Designing a nanobody against a Clostridiaceae DUF2508 protein

A phenylalanine stands out on the helical surface we are looking at, a greasy ring in a site rich in acidic side chains. It belongs to our target, a DUF2508 domain-containing protein from Clostridiaceae, and our binder is a nanobody. Every structure and binding effect here is computed, and none is measured.

The target sequence is: MNRYSVVQYLLRKGSKYTPKQKKLLKDIEMARQELERCRIYFDTVKDPHLVDYAIYMEEAAKAKYMYLLNEMKKNKIKLKYKNISKNLDNNRKLS

The starting nanobody is: DVQLQESGGGSVQAGGSLTLSCTASGLVSRLRYIGWYRQAPGKERELIATITDGRMILYKDSVQGRFIITRDNTGDNTKSTVTLQMNRLKPEDTAVYYCNTYDKVTGEHTWGQGTRVTVSS

Predicted starting complex, target first:
Amino acid sequence: MNRYSVVQYLLRKGSKYTPKQKKLLKDIEMARQELERCRIYFDTVKDPHLVDYAIYMEEAAKAKYMYLLNEMKKNKIKLKYKNISKNLDNNRKLS
Amino acid sequence: DVQLQESGGGSVQAGGSLTLSCTASGLVSRLRYIGWYRQAPGKERELIATITDGRMILYKDSVQGRFIITRDNTGDNTKSTVTLQMNRLKPEDTAVYYCNTYDKVTGEHTWGQGTRVTVSS
Repeated sequence: MNRYSVVQYLLRKGSKYTPKQKKLLKDIEMARQELERCRIYFDTVKDPHLVDYAIYMEEAAKAKYMYLLNEMKKNKIKLKYKNISKNLDNNRKLS
Repeated sequence: DVQLQESGGGSVQAGGSLTLSCTASGLVSRLRYIGWYRQAPGKERELIATITDGRMILYKDSVQGRFIITRDNTGDNTKSTVTLQMNRLKPEDTAVYYCNTYDKVTGEHTWGQGTRVTVSS
């Protein structure tokens, strides 16, 4: 099962999730896809004058994704599959 | 204005490591980010890593997990030093590496003169 199917797999099992939890899972998947698009943009940007824009875009997408992951924890949705957090960790800074 | 001094280039065998350094001096408080580009023979210059004034770090996918960018902000408001530690080097990493800065007040970029890195197989 690839990382794109983790949320879809959970939604297929979704009879145990409330409507609020199902919406949160969908929002997390949308935010993950947006973060991936921002990472691709940064990876391909050629014009130095667009680099700051690319950085701001990724910063905003990461912030939204992290917020939604925290909302998932508050709403007692447990994910044991590591691909979601592994994908985020591959792009986080080490400070 | 900002001045850039790059150092640390050289030759290494594949699998080896090198550390590049870029010291920015002058009006460094205005710099939005300090970044590294590289230009391989016959290729366009490509951005490979940045570190922002908020300490966010972004890497090009081809160097993610092998290169580590860090910024030393200790003590001196007239200088900022950024290092790029390059691990598990490949012949494909052979390039001239350029330090680059962006002044968030004027929108101007400053480029270093470049430092050559050669990775032999």

Residues are numbered sequentially along each chain, without an antibody numbering scheme. Each variant is built on the running best and compared with it.

We begin with L58Y, in the binder's CDR2, where the leucine rests against the target's Phe42, Ile55 and Glu58. The variant is expected to be a weaker binder. It has no reliable modelled position on the target, so we can only infer that this spot suits leucine better than a bulky ring with a polar tip.

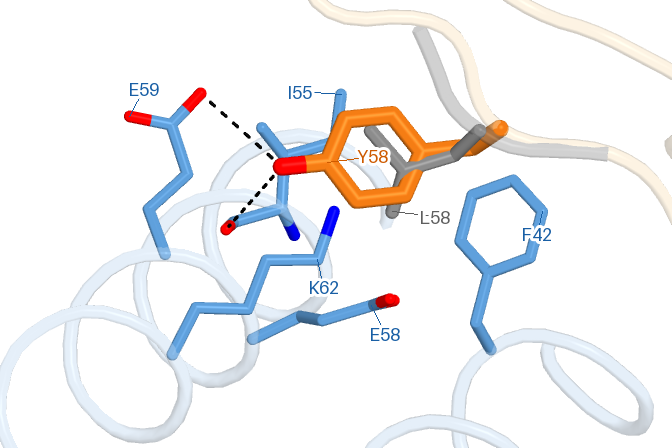
The binder's L58Y edit, with the old side chain in gray, the new one in orange, and target residues including Phe42, Ile55 and Glu58 in blue. These views use one predicted model apiece and draw its polar contacts as dashes; some don't hold up in repeat predictions, and the text doesn't count them.

In the same loop, T52N replaces a threonine that touches the target's Ile55. The predicted effect is negative. Where the asparagine would sit is uncertain, but its amide is plausibly a poorer neighbor for isoleucine than threonine's methyl group.

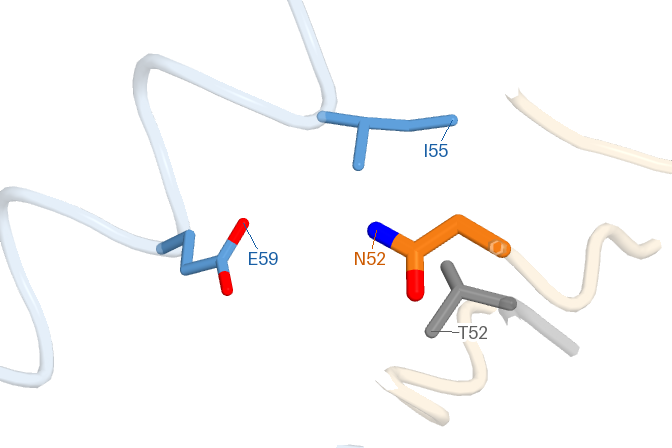
T52N beside the target's Ile55 and Glu59.

Over in CDR3, Y102H changes a tyrosine lying against the target's Asp52. The modelled interaction gets weaker. We have no dependable new contacts to read, though the smaller, more polar ring may cover this surface less well.

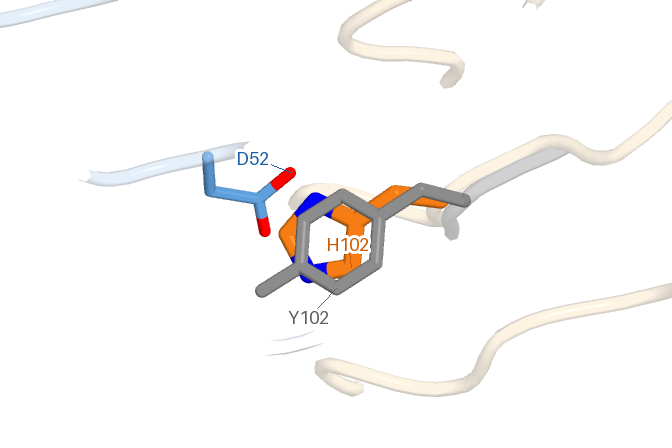
Y102H with the target's Asp52.

M56K puts lysine in place of a CDR2 methionine that lies along the target's Glu58, Glu59 and Lys62. This edit is predicted to be harmful, and the complex is poorly defined. Two glutamates might seem to invite a positive charge, but nonpolar contact with their carbon stems may matter more, and Lys62 could repel it.

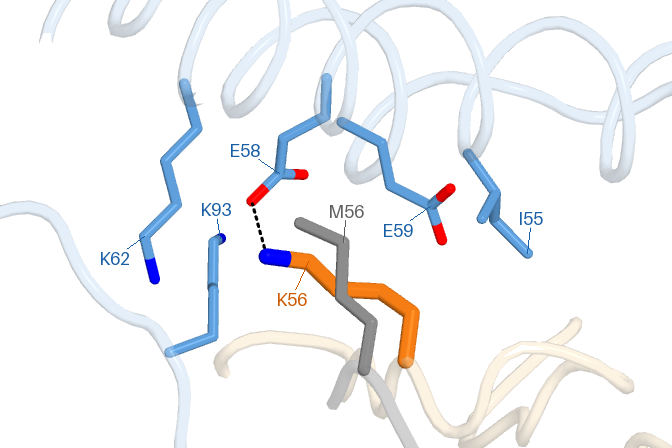
M56K among the target's Ile55, Glu58, Glu59 and Lys62.

Now consider R32T, in CDR1. The arginine presses against the target's Asp52 and Tyr56, forms salt bridges with Asp52 and Glu59, and hydrogen bonds to Tyr56. We get a negative predicted effect. No trustworthy structure emerges, but a short, neutral threonine presumably cannot replace that network. The starting design is still the running best.

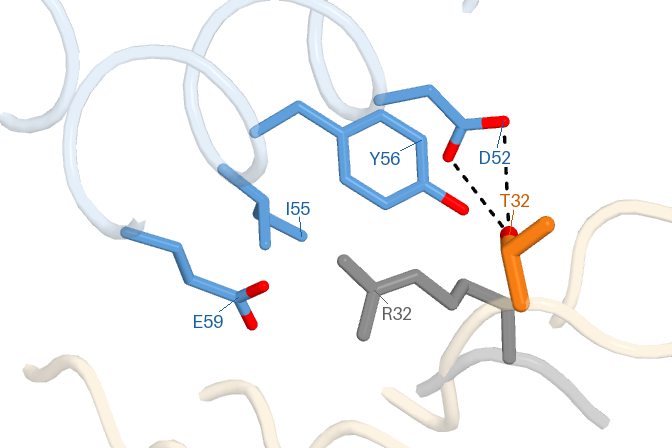
R32T facing the target's Asp52, Ile55, Tyr56 and Glu59.

H109L alters a CDR3 histidine that sits on the target's Pro48 and hydrogen bonds to its backbone. The variant is expected to be a stronger binder. Leucine gives up the hydrogen bond, keeps Pro48 and adds contact with the target's His49, so a good nonpolar fit seems worth more here than that bond. H109L joins the running best.

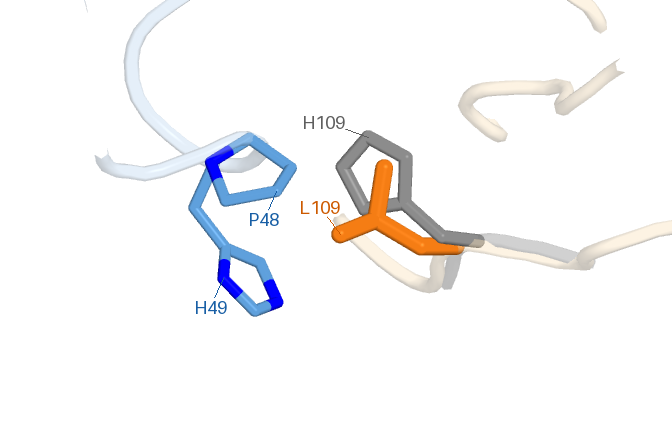
H109L next to the target's Pro48 and His49.

R32F/M56L/Y102V edits all three loops. Arg32 engages the target's Asp52, Tyr56 and Glu59, Met56 meets its Glu58, Glu59 and Lys62, and Tyr102 touches its Asp52. The modelled interaction gets much weaker, with no clear docking arrangement. Losing the arginine's salt bridges is a reasonable suspect, but we cannot separate the edits.

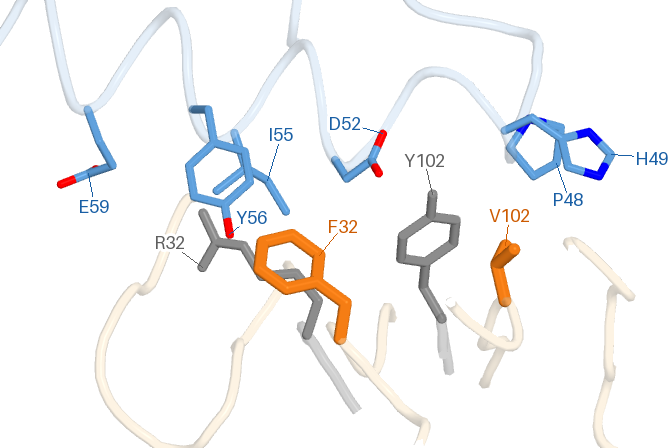
R32F and Y102V, with target residues including Asp52, Tyr56 and Glu59.

G107Q adds a side chain to a CDR3 glycine that only grazes the target's His49. The edit is predicted to be harmless, without a clear gain. Glutamine also just brushes His49, probably too far out to contribute, and we keep the glycine.

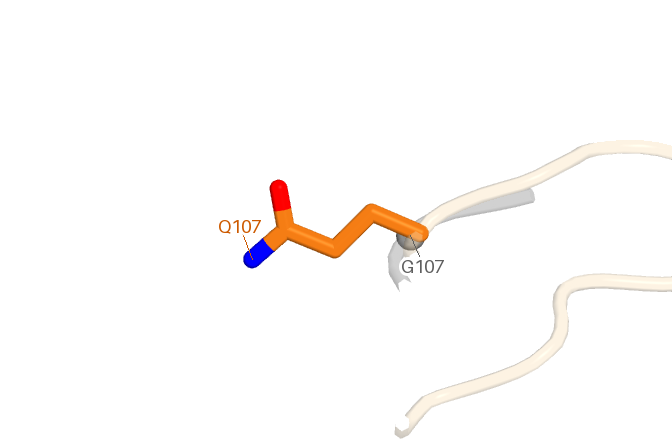
G107Q, with no target residue close enough to be drawn.

L109Y exchanges the leucine on the target's Pro48 and His49 for tyrosine. Here the predicted effect is strongly negative. The variant cannot be placed with confidence, and one reading is that the long, rigid side chain does not fit where leucine does.

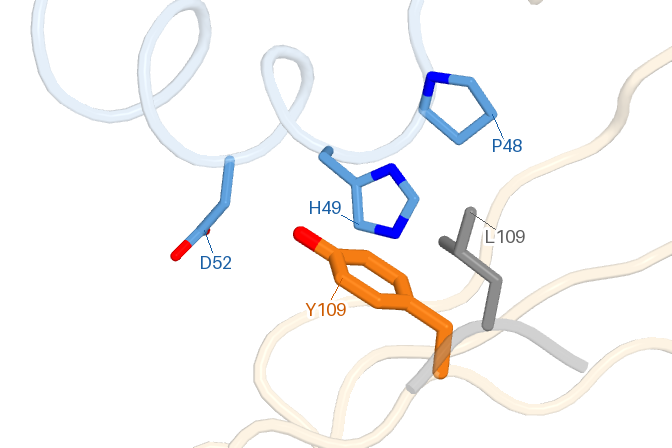
L109Y near the target's Pro48, His49 and Asp52.

Next comes T52D/Y59W/Y102E. Thr52 contacts the target's Ile55, Tyr59 in CDR2 skims its Phe42, and Tyr102 leans on its Asp52. This is expected to be a far weaker binder. Its geometry is unresolved, but two new carboxylates may be repelled by the acidic surface, and the tryptophan's bulk could also contribute.

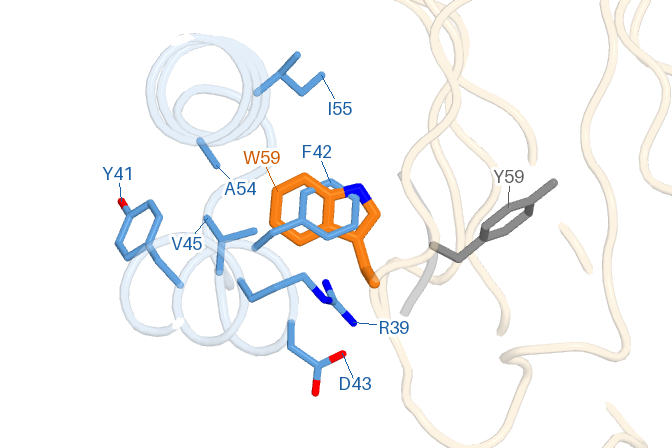
Y59W laid onto the earlier design's pose, with target residues including Arg39, Phe42 and Asp43.

R32Y/L58V/L109F replaces the arginine that reaches the target's Asp52, Tyr56 and Glu59, the leucine on its Phe42, Ile55 and Glu58, and the leucine on its Pro48 and His49. Together the edits are predicted to be very harmful. With no credible structure, we cannot apportion the loss, although each position has already proved sensitive to a different single edit.

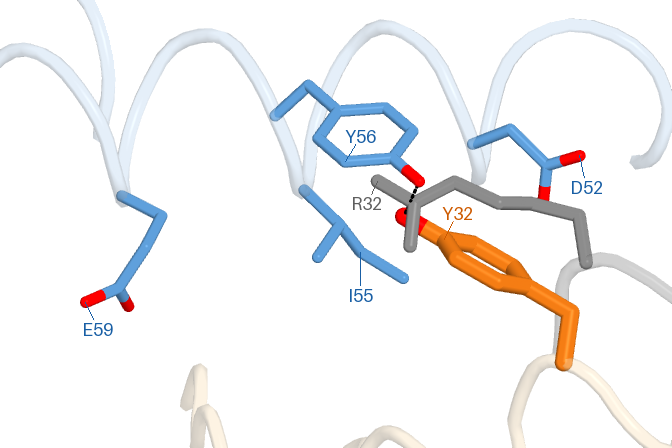
R32Y with the target's Asp52, Ile55, Tyr56 and Glu59.

M56F returns us to the methionine beside the target's Glu58, Glu59 and Lys62. The modelled interaction gets stronger. Phenylalanine keeps those neighbors and also reaches the target's Ile55. A broad, uncharged ring probably covers the isoleucine and the stems of the charged residues better, which also fits the lysine result. The running best now carries M56F/H109L.

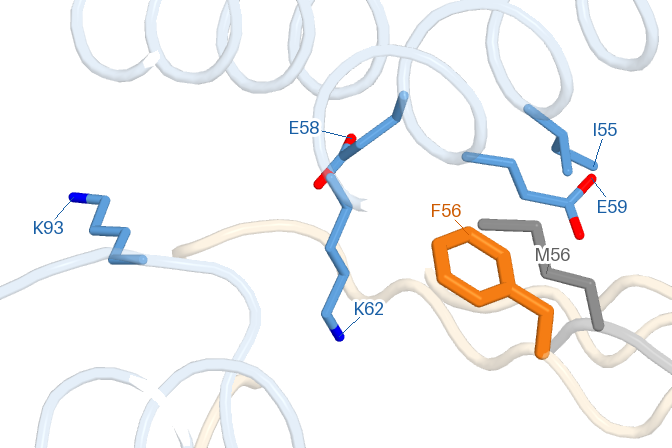
M56F among the target's Ile55, Glu58, Glu59 and Lys62.

G107F puts a ring on the glycine at the fringe of the target's His49. The predicted effect is about neutral. Contact with His49 stays marginal, and although the binder's Lys60 recovers a salt bridge to the target's Asp43, also seen in the starting design, no net benefit shows. The edit is not carried forward.

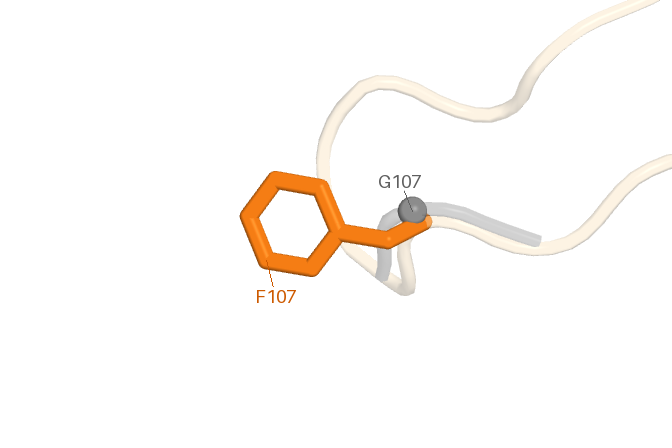
G107F, with no target residue near enough to appear.

F56M/Y102L/L109H changes the phenylalanine on the target's Ile55, Glu58, Glu59 and Lys62, the tyrosine on its Asp52, and the leucine on its Pro48 and His49. The result is expected to be a weaker binder. Met56 loses Ile55, His109 regains the backbone hydrogen bond but loses His49, and Leu102 still meets Asp52. Undoing two earlier gains could explain this, so we learn little about Y102L itself.

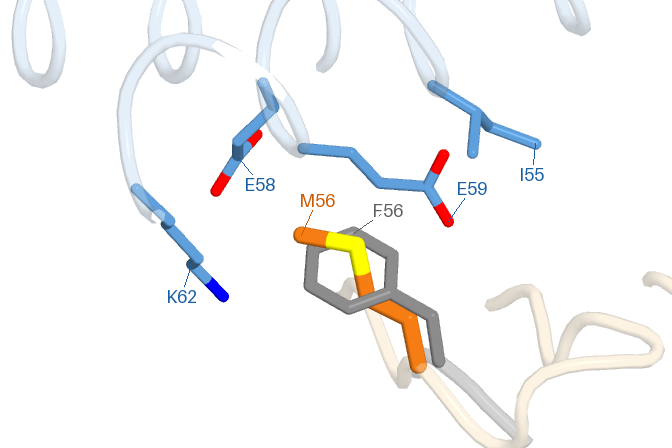
F56M beside the target's Ile55, Glu58, Glu59 and Lys62.

R55G/Y102L/G107K involves a CDR2 arginine with no consistent target contact, the tyrosine against the target's Asp52, and the glycine just within reach of its His49. The predicted effect is positive, and all three edits enter the running best. Gly55 makes no lasting contact, Leu102 stays on Asp52 and Lys107 hardly meets His49, while the binder's Arg32 loses its salt bridge to the target's Glu59. These contacts do not explain the gain, and no single edit can claim it.

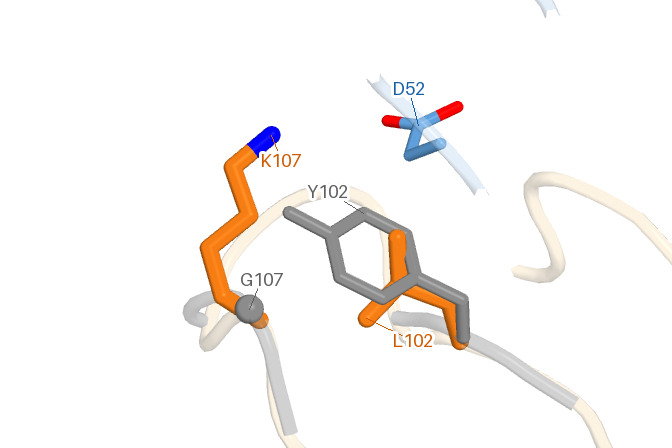
Y102L and G107K, shown with the target's Asp52.

Y59D replaces a CDR2 tyrosine whose backbone, in the running best, hydrogen bonds to the target's Arg39. The edit is predicted to be harmful and is set aside. Asp59 lacks that bond and only skirts the target's Phe42 and Asp43, although the binder's Arg32 regains its bridge to Glu59. The lost bond and a negative charge near Asp43 are both plausible causes.

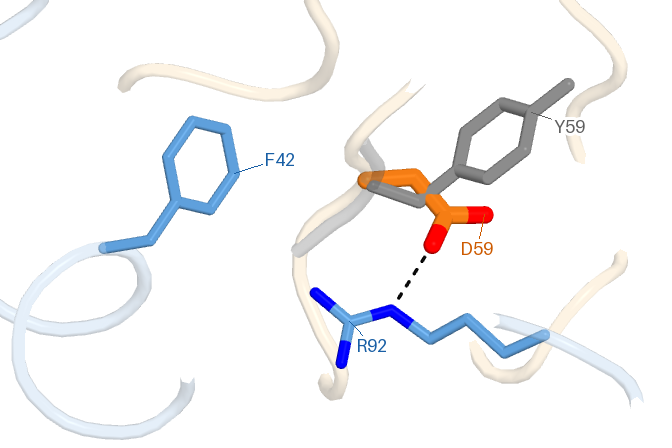
Y59D with the target's Phe42 and Arg92.

The overall best design is therefore R55G/M56F/Y102L/G107K/H109L. It is expected to be a much stronger binder than the starting nanobody, with moderate confidence in its modelled interface.

Its sequence is: DVQLQESGGGSVQAGGSLTLSCTASGLVSRLRYIGWYRQAPGKERELIATITDGGFILYKDSVQGRFIITRDNTGDNTKSTVTLQMNRLKPEDTAVYYCNTLDKVTKELTWGQGTRVTVSS

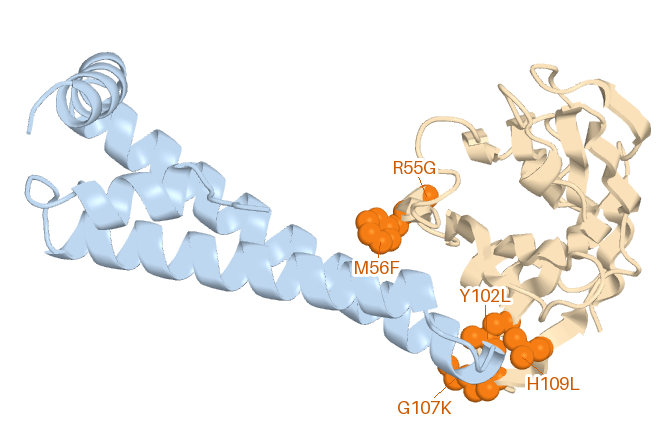
The final complex, with the target in pale blue, the binder in pale orange, and side chains that differ from the start as orange spheres.

So what does this target want? The predictions favor largely nonpolar cover over its Phe42, Val51 and Ile55, supplied by the binder's Tyr33, Leu47, Thr50, Thr52 and Leu58 and extended by a phenylalanine at position 56. At the target's Pro48 and His49 they favor a leucine at binder position 109, with Trp111 also on the proline. Phe56 and Leu109 are the two gains established by single edits.

Around that core, the predictions favor keeping the binder's Arg32 against the target's Asp52 and Tyr56, and its Tyr59 by the target's Arg39. The framework's Glu44, Lys60 and Asp61 form salt bridges with the target's Lys46, Asp43 and Arg39, respectively, though no variant tests them. Binder position 102 accommodates tyrosine or, in the best design, leucine, and position 107 tolerates very different side chains.

The predictions disfavor tyrosine at binder positions 58 and 109, lysine at 56, asparagine at 52, histidine at 102, the loss of Arg32, and new acidic residues facing this already acidic site. Even where the target's residues are charged, they can favor a nonpolar side chain of the right shape.